# Designing a Minibinder for an N-acetyltransferase

The target is an N-acetyltransferase from Actinomycetes, an enzyme of the family that moves acetyl groups onto amines. The binder is a minibinder of 72 residues. Structures and binding outcomes alike are computed here, not measured, so read them as model predictions rather than experimental findings.

Target sequence: MTTPRLVEVTVDNVEDACELKVAKHQRDYVAPVAVSLAEAYVQHDVAWPRLIYAGKKLVGFVMAAFDPDNPTEYYRTYLWRLNIAAKHQKKGYGRFAVEAVLAEARRRDAESVTVSWMPGKHSPGPFYERLGFRPTGEMDEDEIVARIQL

Starting design: VAFFSSSMSEEDEELFRRLRRRFRRRSGRGSSSGSSSSLASDSDWEALERIASYLPPEDYRIFSKILDFLRR

Folding the sequences together gives this model.
């Protein structure tokens, strides 16, 4: 079994990254990777985008924001996007991606990491709660805000 | 999600809100009221290309490929 690894986006892998497809029922819960990458390059001072590879296979994408001066407290260390390819799900790659964000947040001396999600039948909420995120009671528009202490 | 960095201009925030709406509706589940007119306008694409022109060379090359993908 090939251990997953983080890979930075390059001119040579960006087209593959843009073509990554989550499961059909997840598409209402997370933006396409191409939108996330466009946002990352405009906000390069805070955005932390990473591809997830298992061997030569692109299996996922994760993006965090590290913006300690953000006026919105729950955006200061924020798990922003997580896309796992439909055909590579349920193999621990989502947990790996989240743990990688937590590790980077610790390296930056953050005390916690937040995430937010739309509620609903196919919401990623149960996935994040199993990883230790707990709702804070805050809402980011329609999204539930949750936090994990580091 | 409504995240934008503390340094992003309001003009760029609105541009990216339009971009998010375009591609959220194109994911299409249950969106009977969705309108193809929510697609980015020619002036929105010009604004994105202008942003690209200020990027360092490698970032410009990457961002250009992202924009090409989004316009397909």
């Amino acid at each position: 079994m090939t251990t997953p690894r983080l890979v930075e986006v390059t001119v040579d892998n960006v087209e593959d990254a843009c073509e990554l497809k989550v499961a059909k029922h997840q598409r209402d819960y997370v933006a396409p990777v191409a939108v996330s990458l466009a946002e990352a390059y405009v906000q390069h001072d805070v955005a932390w985008p990473r591809l997830i590879y298992a061997g030569k296979k692109l299996v996922g994408f994760v993006m965090a924001a590290f913006d300690p001066d953000n006026p919105t407290e729950y955006y200061r260390t924020y798990l922003w996007r997580l896309n796992i390819a439909a055909k590579h799900q349920k193999k621990g790659y989502g947990r790996f991606a989240v743990e990688a964000v937590l590790a980077e947040a610790r390296r930056r001396d953050a005390e916690s990491v937040t995430v937010s999600w739309m509620p609903g039948k196919h919401s990623p909420g149960p996935f994040y709660e199993r990883l230790g995120f707990r709702p804070t009671g805050e809402m980011d528009e329609d999204e539930i805000v949750a936090r994990i202490q580091l | 999600v409504a995240f934008f960095s503390s340094s992003m201009s309001e003009e760029d925030e609105e541009l990216f809100r339009r971009l998010r709406r375009r591609f959220r509706r194109r994911s299409g589940r249950g969106s009977s009221s969705g309108s193809s007119s929510s697609l980015a306008s020619d002036s929105d694409w010009e604004a994105l290309e202008r942003i690209a022109s200020y990027l360092p060379p490698e970032d410009y090359r990457i961002f250009s490929k992202i924009l090409d993908f989004l316009r397909r």

## How the starting design sits

The binder's opening loop runs along the target's strands. Its F3 sits among V46, A65, Y75, Y78 and W80 of the target, while the backbones of V1, A2, F4 and S5 hydrogen-bond to target residues nearby. Binder helix 1 places F16 against A38, E39 and V42, and R20 forms a salt bridge with E39. Binder helix 3 lies over an apolar patch: I62, F63, I66 and F69 cover target residues from V9 to V14, C18, and A34 to V42.

Mutations come in pairs, so each outcome belongs to the pair unless other candidates separate the two.

## F4Q and F16K

Problem: Is the variant with F4Q, in the opening loop, and F16K, on helix 1, a predicted improvement over the working design for binding the target?

Solution: No, it's a large step backward in the prediction. The binder settles in a different pose. F4's backbone hydrogen bond to N70 goes, and Q4 finds no lasting partner. F16 covered A38, E39 and V42, whereas K16 only grazes V42. A likely reason is that a charged lysine suits this partly apolar surface poorly. The working design stays as it was.

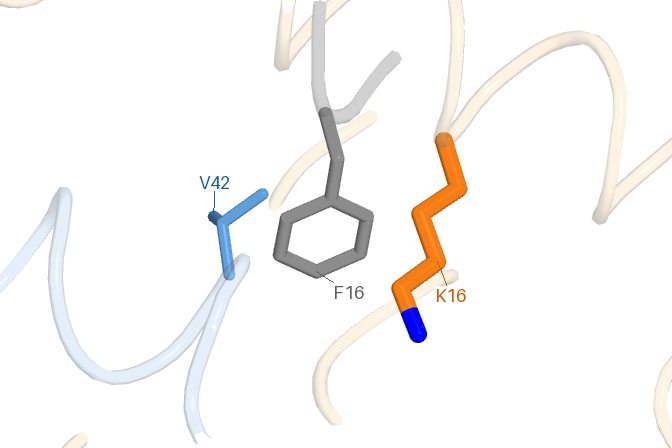
F16K up close, with the old side chain gray, the new one orange and the target's V42 blue. The close-ups each come from a single predicted structure, whose polar contacts are dashed; a bond that most other predictions lack is treated as absent in the text.

## F3I and F69Y

Problem: Claim: the variant with F3I, in the opening loop, and F69Y, near the end of helix 3, is a better predicted binder than the working design. Agree or disagree?

Solution: Disagree; it is predicted to bind far worse. The pose shifts again. F3 leaves V46, A65, Y75, Y78 and W80, its backbone bond to Y75 breaks, and I3 rests on H44 instead. Y69 keeps C18 and A34, and its side chain hydrogen-bonds to the backbone of C18, but contact with E19 goes. Isoleucine lacks the aromatic ring that probably suits the target's aromatic cluster. The mutations are not kept.

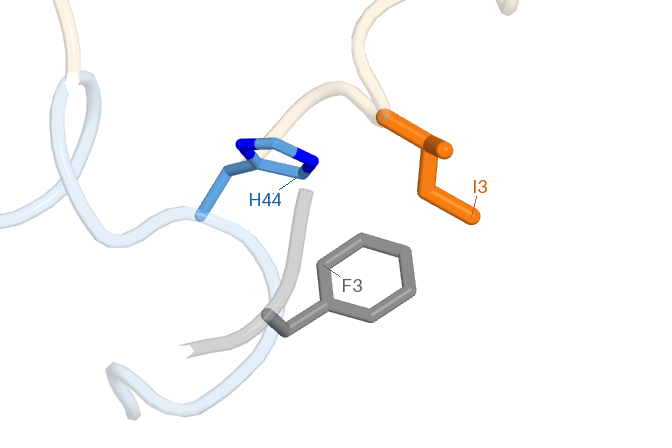
F3I up close, with the target's H44.

## A2N and F69V

Problem: I'd be thankful to know whether A2N, in the opening loop, with F69V, on helix 3, loses or gains predicted affinity relative to the working design.

Solution: Neither; predicted affinity is about equal. N2 keeps the backbone bond to Y75, and its side chain now reaches D140 while it rests on D140 and E141. V69 keeps C18 but gives up E19 and A34, as expected of a smaller side chain. V1 also gains contact with W80. The working design is unchanged.

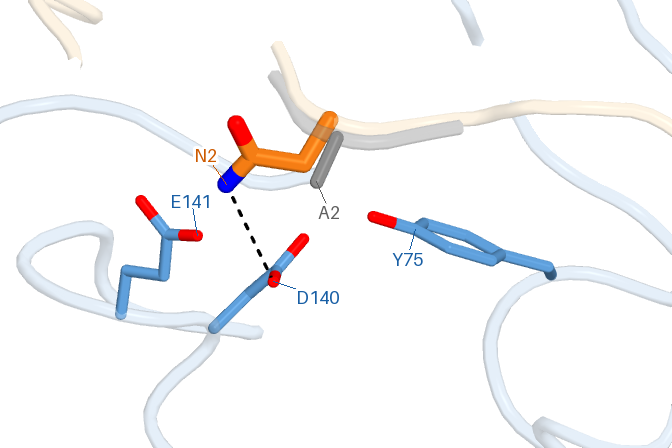
A2N up close, with the target's Y75, D140 and E141.

## V1G and I66V

Problem: True or false: V1G, at the first residue, and I66V, on helix 3, would cost the binder some of its predicted binding.

Solution: False; predicted binding improves. G1 loses the contact with Y78 but keeps its backbone bond to E143. V66 gives up V14 and Y41 while holding A34, L37 and A38. Both side chains shrink and contacts are lost, so the contacts don't explain the gain. Both mutations carry forward into the working design.

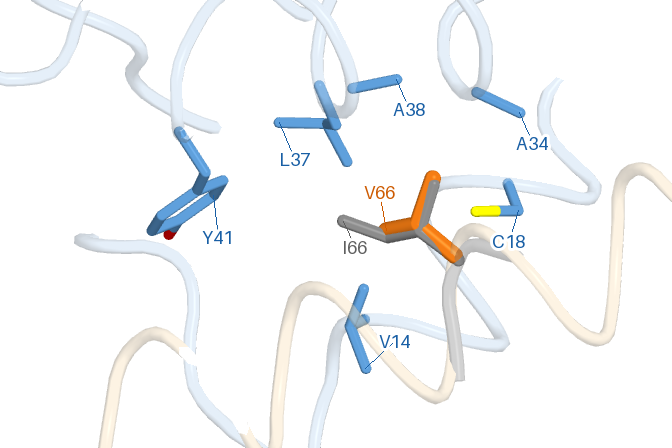
I66V up close, with the target's V14, C18, A34, L37, A38 and Y41.

## R20Y and S27T

Problem: Is the variant with R20Y, on helix 1, and S27T, in the loop after it, a predicted improvement over the working design?

Solution: No, the prediction is a step backward. R20 pairs with E39, despite having the like-charged R81 nearby; Y20 turns to A31 instead. Tyrosine carries no positive charge to offer E39, which may matter here. T27, like S27, makes only marginal contact. Elsewhere, A2 loses D140 and E141, L55 loses Y41, and F3 gains Q43. The working design stands.

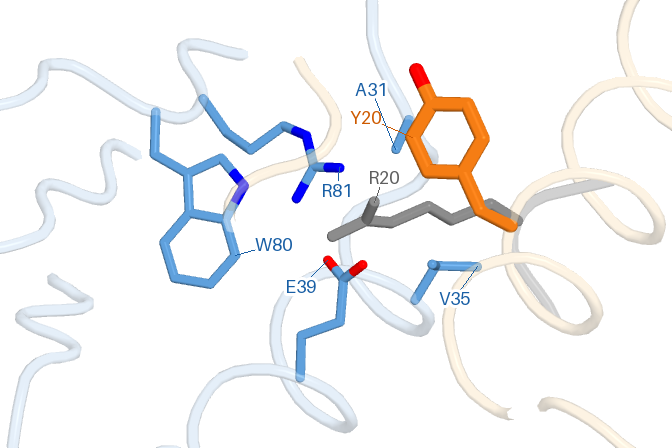
R20Y up close, with the target's A31, V35, E39, W80 and R81.

## S5A and R25N

Problem: Claim: S5A, in the opening loop, with R25N, in the loop after helix 1, makes a better predicted binder than the working design. Agree or disagree?

Solution: Disagree; the two are predicted to be about equal. A5 keeps everything S5 had: the backbone bond to Q43 and the packing on Q43 and V46. R25 only brushed D28, and N25 has no lasting contact. The serine's hydroxyl apparently adds little here. Neither mutation is adopted.

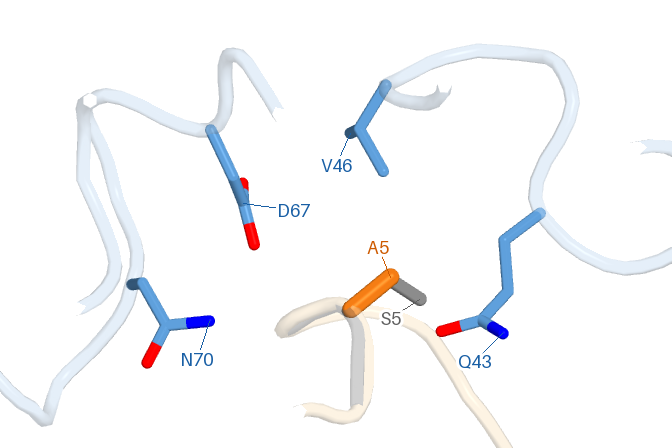
S5A up close, with the target's Q43, V46, D67 and N70.

## A2N and L15A

Problem: Does A2N, now tried with L15A on helix 1, lose or gain predicted affinity relative to the working design?

Solution: It loses predicted affinity. N2 keeps the backbone bond to Y75 but loses D140 and E141, and G1 loses its bond to E143. Residue 15 touches no target residue before or after. A2N held level beside F69V, so L15A is a suspect, but the contacts cannot settle it. The working design is retained.

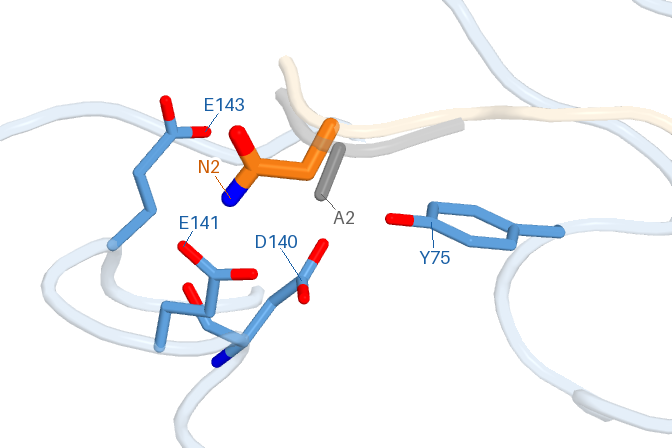
A2N up close, with the target's Y75, D140, E141 and E143.

## S6I and M8S

Problem: True or false: S6I and M8S, both in the opening loop, would cost the binder some of its predicted binding.

Solution: True, and the predicted loss is large. In the working design S6 hydrogen-bonds to D67 through both backbone and side chain, and M8 covers V42 and Q43. For the variant, the model finds no placement it can trust, so new contacts cannot be read. Isoleucine cannot replace serine's side-chain hydrogen bond, which may contribute. Neither mutation is kept.

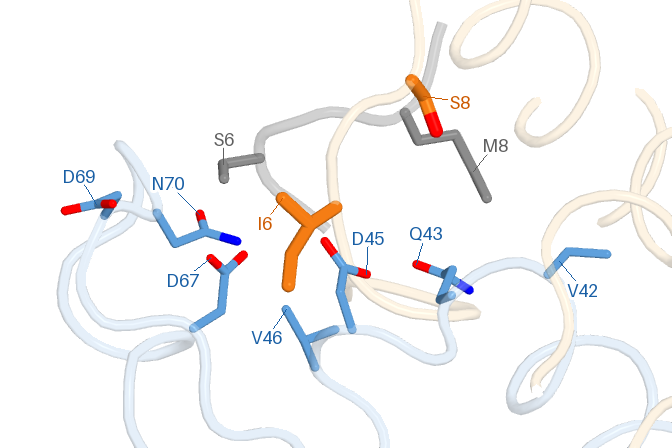
S6I and M8S up close, with the target's V42, Q43, D45, V46, D67, D69 and N70.

## A2N and F23Y

Problem: Is A2N, paired with F23Y near the end of helix 1, a predicted improvement over the working design?

Solution: No, it's on par in the prediction. N2 holds Y75 through its backbone and D140 through its side chain, but leaves E141. Y23 stays on P32 and V35, as F23 did; both side chains are aromatic and similar in size. G1 trades E143 for R81, and R17 gains a salt bridge with E141. The working design does not change.

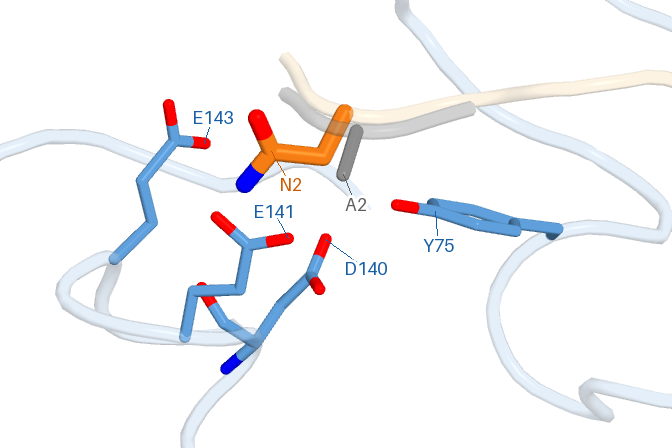
A2N up close, with the target's Y75, D140, E141 and E143.

## M8K and L55K

Problem: Claim: M8K, in the opening loop, with L55K, in the loop before helix 3, gives a better predicted binder than the working design. Agree or disagree?

Solution: Disagree; it is predicted to bind far worse. K8 keeps Q43 but loses V42. K55 keeps Y41 and adds V42, and the backbone of A52 gains a bond to Y41. Against that, S5 loses its backbone bond to Q43 and its packing on Q43 and V46. Two apolar side chains have become charged, a plausible burden near V42. Both are left out.

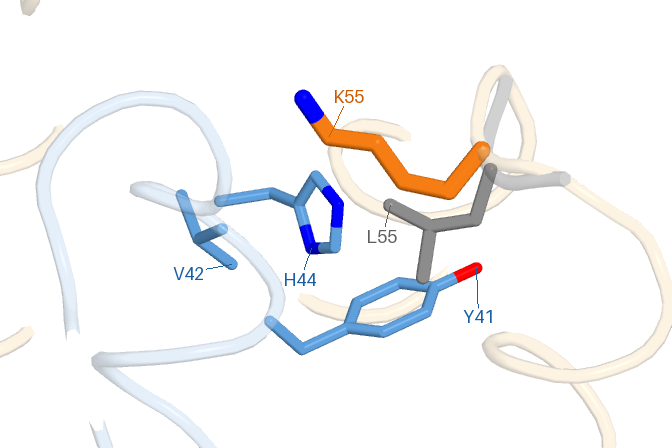
L55K up close, with the target's Y41, V42 and H44.

## S6N and R61I

Problem: Would S6N, in the opening loop, with R61I, on helix 3, lose or gain predicted affinity relative to the working design?

Solution: It loses a great deal of predicted affinity. The pose changes, and N6 has no lasting contact where S6 held D67. I61 still rests on V11, as R61 did. Asparagine is polar too, so polarity alone does not seem to be enough at position 6; its larger size may be a problem. The working design remains.

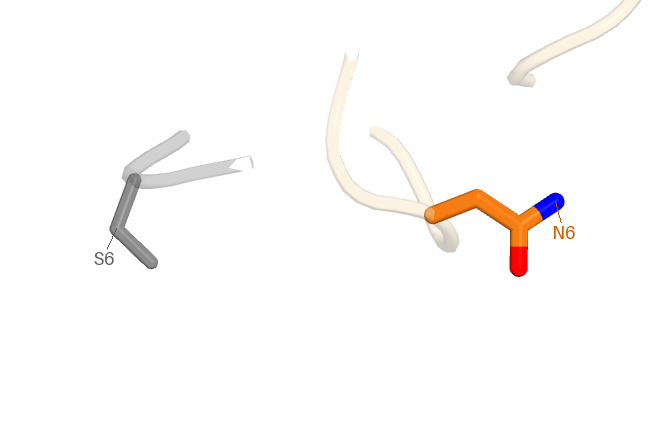
S6N up close, where no target residue is close enough to be drawn.

## G1S and K65E

Problem: True or false: G1S, at the first residue, and K65E, on helix 3, would cost the binder some of its predicted binding.

Solution: False; predicted binding is retained, at about the same level. S1 keeps the backbone bond to E143 and adds packing and a side-chain hydrogen bond at Y78. E65 stays on V14 but loses K65's salt bridge with E15, as a reversed charge must, and R72 loses its own with E19. The gains at Y78 may offset those losses. Neither mutation is adopted.

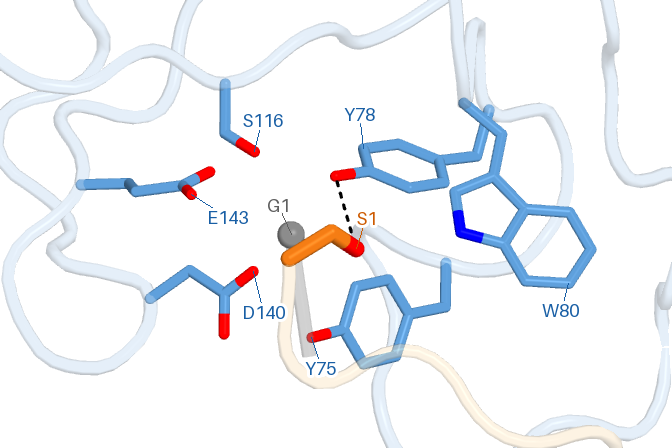
G1S up close, with the target's Y75, Y78, W80, S116, D140 and E143.

## S5A and F69V

Problem: Is S5A, in the opening loop, with F69V, on helix 3, a predicted improvement over the working design?

Solution: No, it's a predicted step backward. A5 again matches S5 at Q43 and V46. V69 keeps C18 but loses E19 and A34, and R72 loses its salt bridge with E19. The smaller valine covers less, which may contribute, though F69V held level beside A2N in the earlier background. The working design stays put.

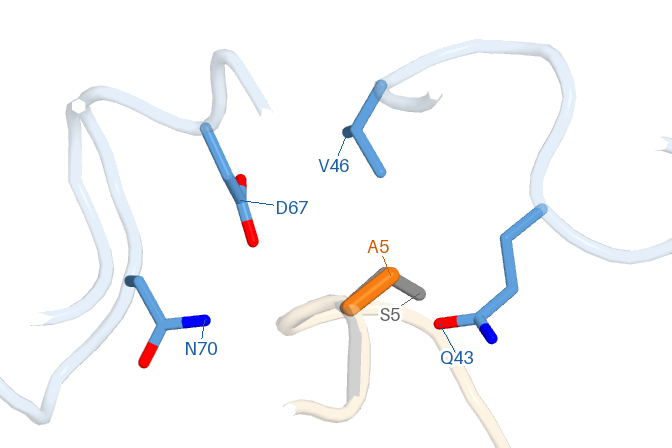
S5A up close, with the target's Q43, V46, D67 and N70.

## D12Q and F16V

Problem: Claim: D12Q and F16V, both on helix 1, make a better predicted binder than the working design. Agree or disagree?

Solution: Agree, it is predicted to bind better. Residue 12 touches nothing on the target before or after. V16 gives up A38 but keeps E39 and V42, while F3 gains Q43, and L55 and P56 both gain H44. Valine stays apolar, unlike the lysine tried here earlier, which plausibly suits V42. Both mutations carry forward.

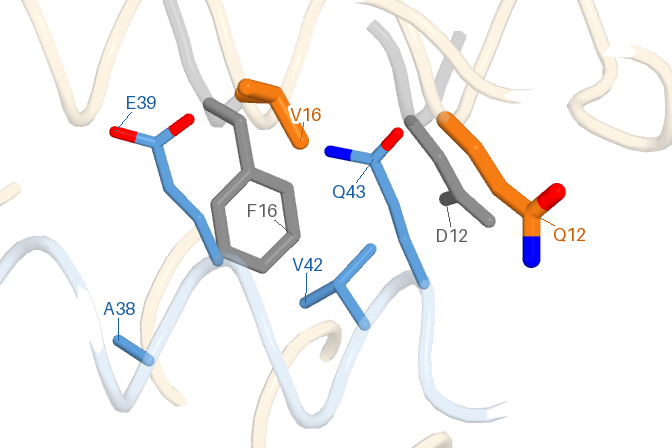
F16V and D12Q up close, with the target's A38, E39, V42 and Q43.

## F3K and R20K

Problem: Does F3K, in the opening loop, with R20K, on helix 1, lose or gain predicted affinity relative to the working design?

Solution: It loses a great deal of predicted affinity. K3 keeps the backbone bond to Y75 but swaps F3's apolar and aromatic surroundings for D140 and E141, probably drawn by their opposite charge. K20 barely reaches E39, so R20's salt bridge goes. G1 exchanges E143 for W80, A2 loses its backbone bonds to Y75 and D140, and F4 gains V46 and A65. The mutations are dropped.

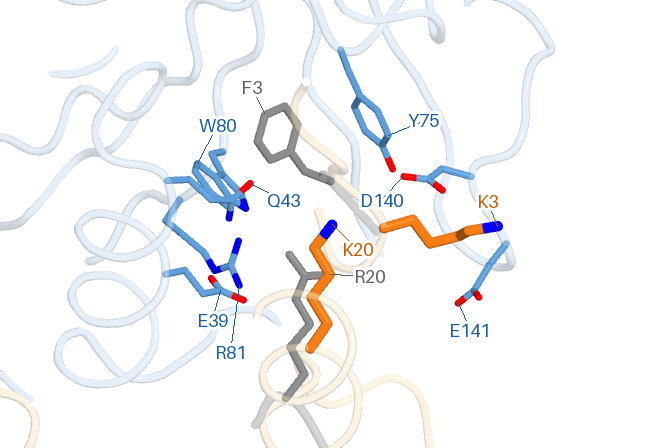
F3K and R20K up close, with the target's E39, Q43, Y75, W80, R81, D140 and E141.

## S5A and F23Y

Problem: True or false: S5A, in the opening loop, and F23Y, on helix 1, would cost the binder some of its predicted binding.

Solution: False; predicted binding holds about level. A5 keeps S5's contacts with Q43 and V46, and Y23 keeps F23's contact with V35. Only F63's contact with V42 disappears. Both replacements preserve the local contacts, which fits the small effect. The working design is unchanged.

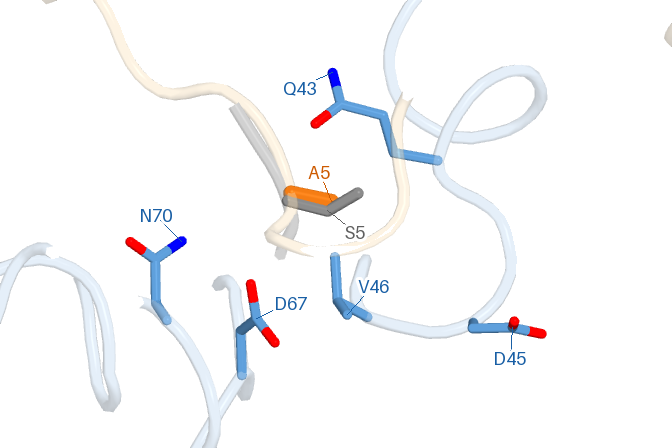
S5A up close, with the target's Q43, D45, V46, D67 and N70.

## I62V and V66P

Problem: Is the variant with I62V and V66P, both on helix 3, a predicted improvement over the working design?

Solution: No, the prediction is a large step backward. I62 covers V9, T10, V11, V14 and Y41, and V66 covers A34, L37 and A38. The variant gets no trustworthy placement, so its contacts cannot be compared. Proline tends to disrupt helices, a likely factor, though I62V is not tested apart. Neither is kept.

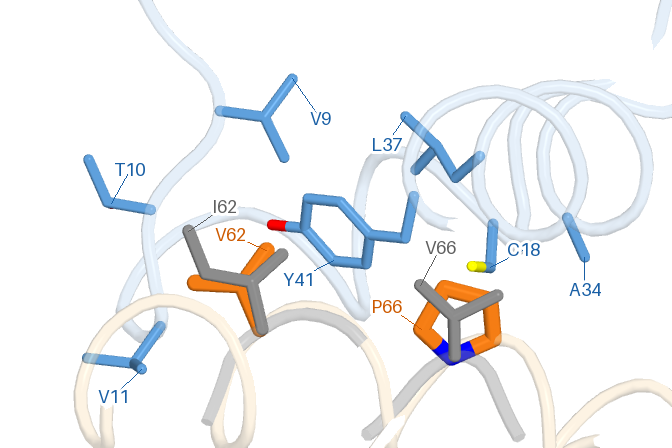
I62V and V66P up close, with the target's V9, T10, V11, C18, A34, L37 and Y41.

## A2N and R61E

Problem: Claim: A2N, in the opening loop, with R61E, on helix 3, is a better predicted binder than the working design. Agree or disagree?

Solution: Disagree; the prediction puts them about equal. N2 keeps Y75 but loses D140 and E141. E61 stays on V11, as R61 did, so the reversed charge costs no contact there. G1 swaps E143 for R81, and F3 gains D67. The working design stays as it is.

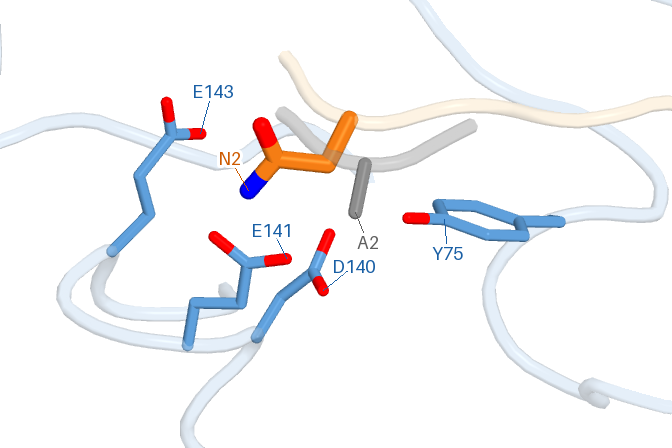
A2N up close, with the target's Y75, D140, E141 and E143.

## The final design

The best design carries V1G, D12Q, F16V and I66V, and it is predicted to bind far better than the starting one.

Final sequence: GAFFSSSMSEEQEELVRRLRRRFRRRSGRGSSSGSSSSLASDSDWEALERIASYLPPEDYRIFSKVLDFLRR

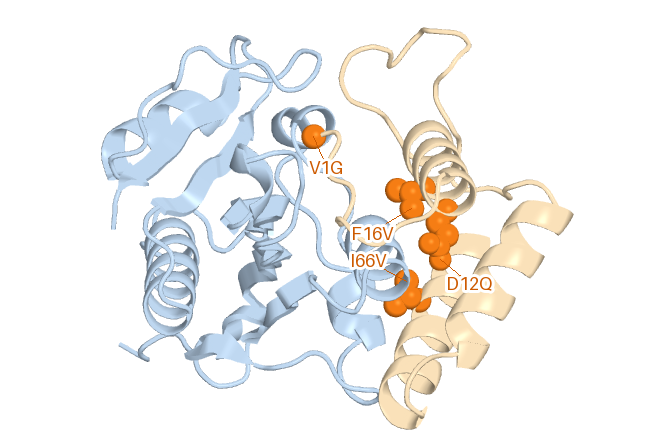
The whole final complex, with the target pale blue, the binder pale orange and the side chains that differ from the start as orange spheres.

## What this target wants from a binder

In the opening loop, the predictions favor an aromatic side chain at position 3, set among V46, A65, Y75, Y78 and W80; isoleucine and lysine both accompany large losses. They favor keeping serine at position 6, beside D67, and methionine at position 8, near Q43, though every change there came with a partner. Positions 2 and 5 look tolerant: A2N and S5A each hold level in most pairings.

On helix 1, position 16 favors a modest apolar side chain against V42, not lysine. Position 20 favors arginine, which pairs with E39; tyrosine and lysine both lose that salt bridge in weaker predicted variants. Position 23 accepts phenylalanine or tyrosine.

On helix 3, the predictions favor apolar side chains at 62, 63 and 66 over the patch from V9 to V14 and A34 to V42. Valine serves at 66, while proline is best avoided. Phenylalanine at 69 looks the safer choice, since valine gives mixed results. The charges at 61 and 65 seem less critical, as a glutamate at either is tolerated in the one pairing tried.

Above all, the predictions advise against putting lysine on the apolar contacts, and against judging a mutation by contacts alone: both improvements came with smaller side chains.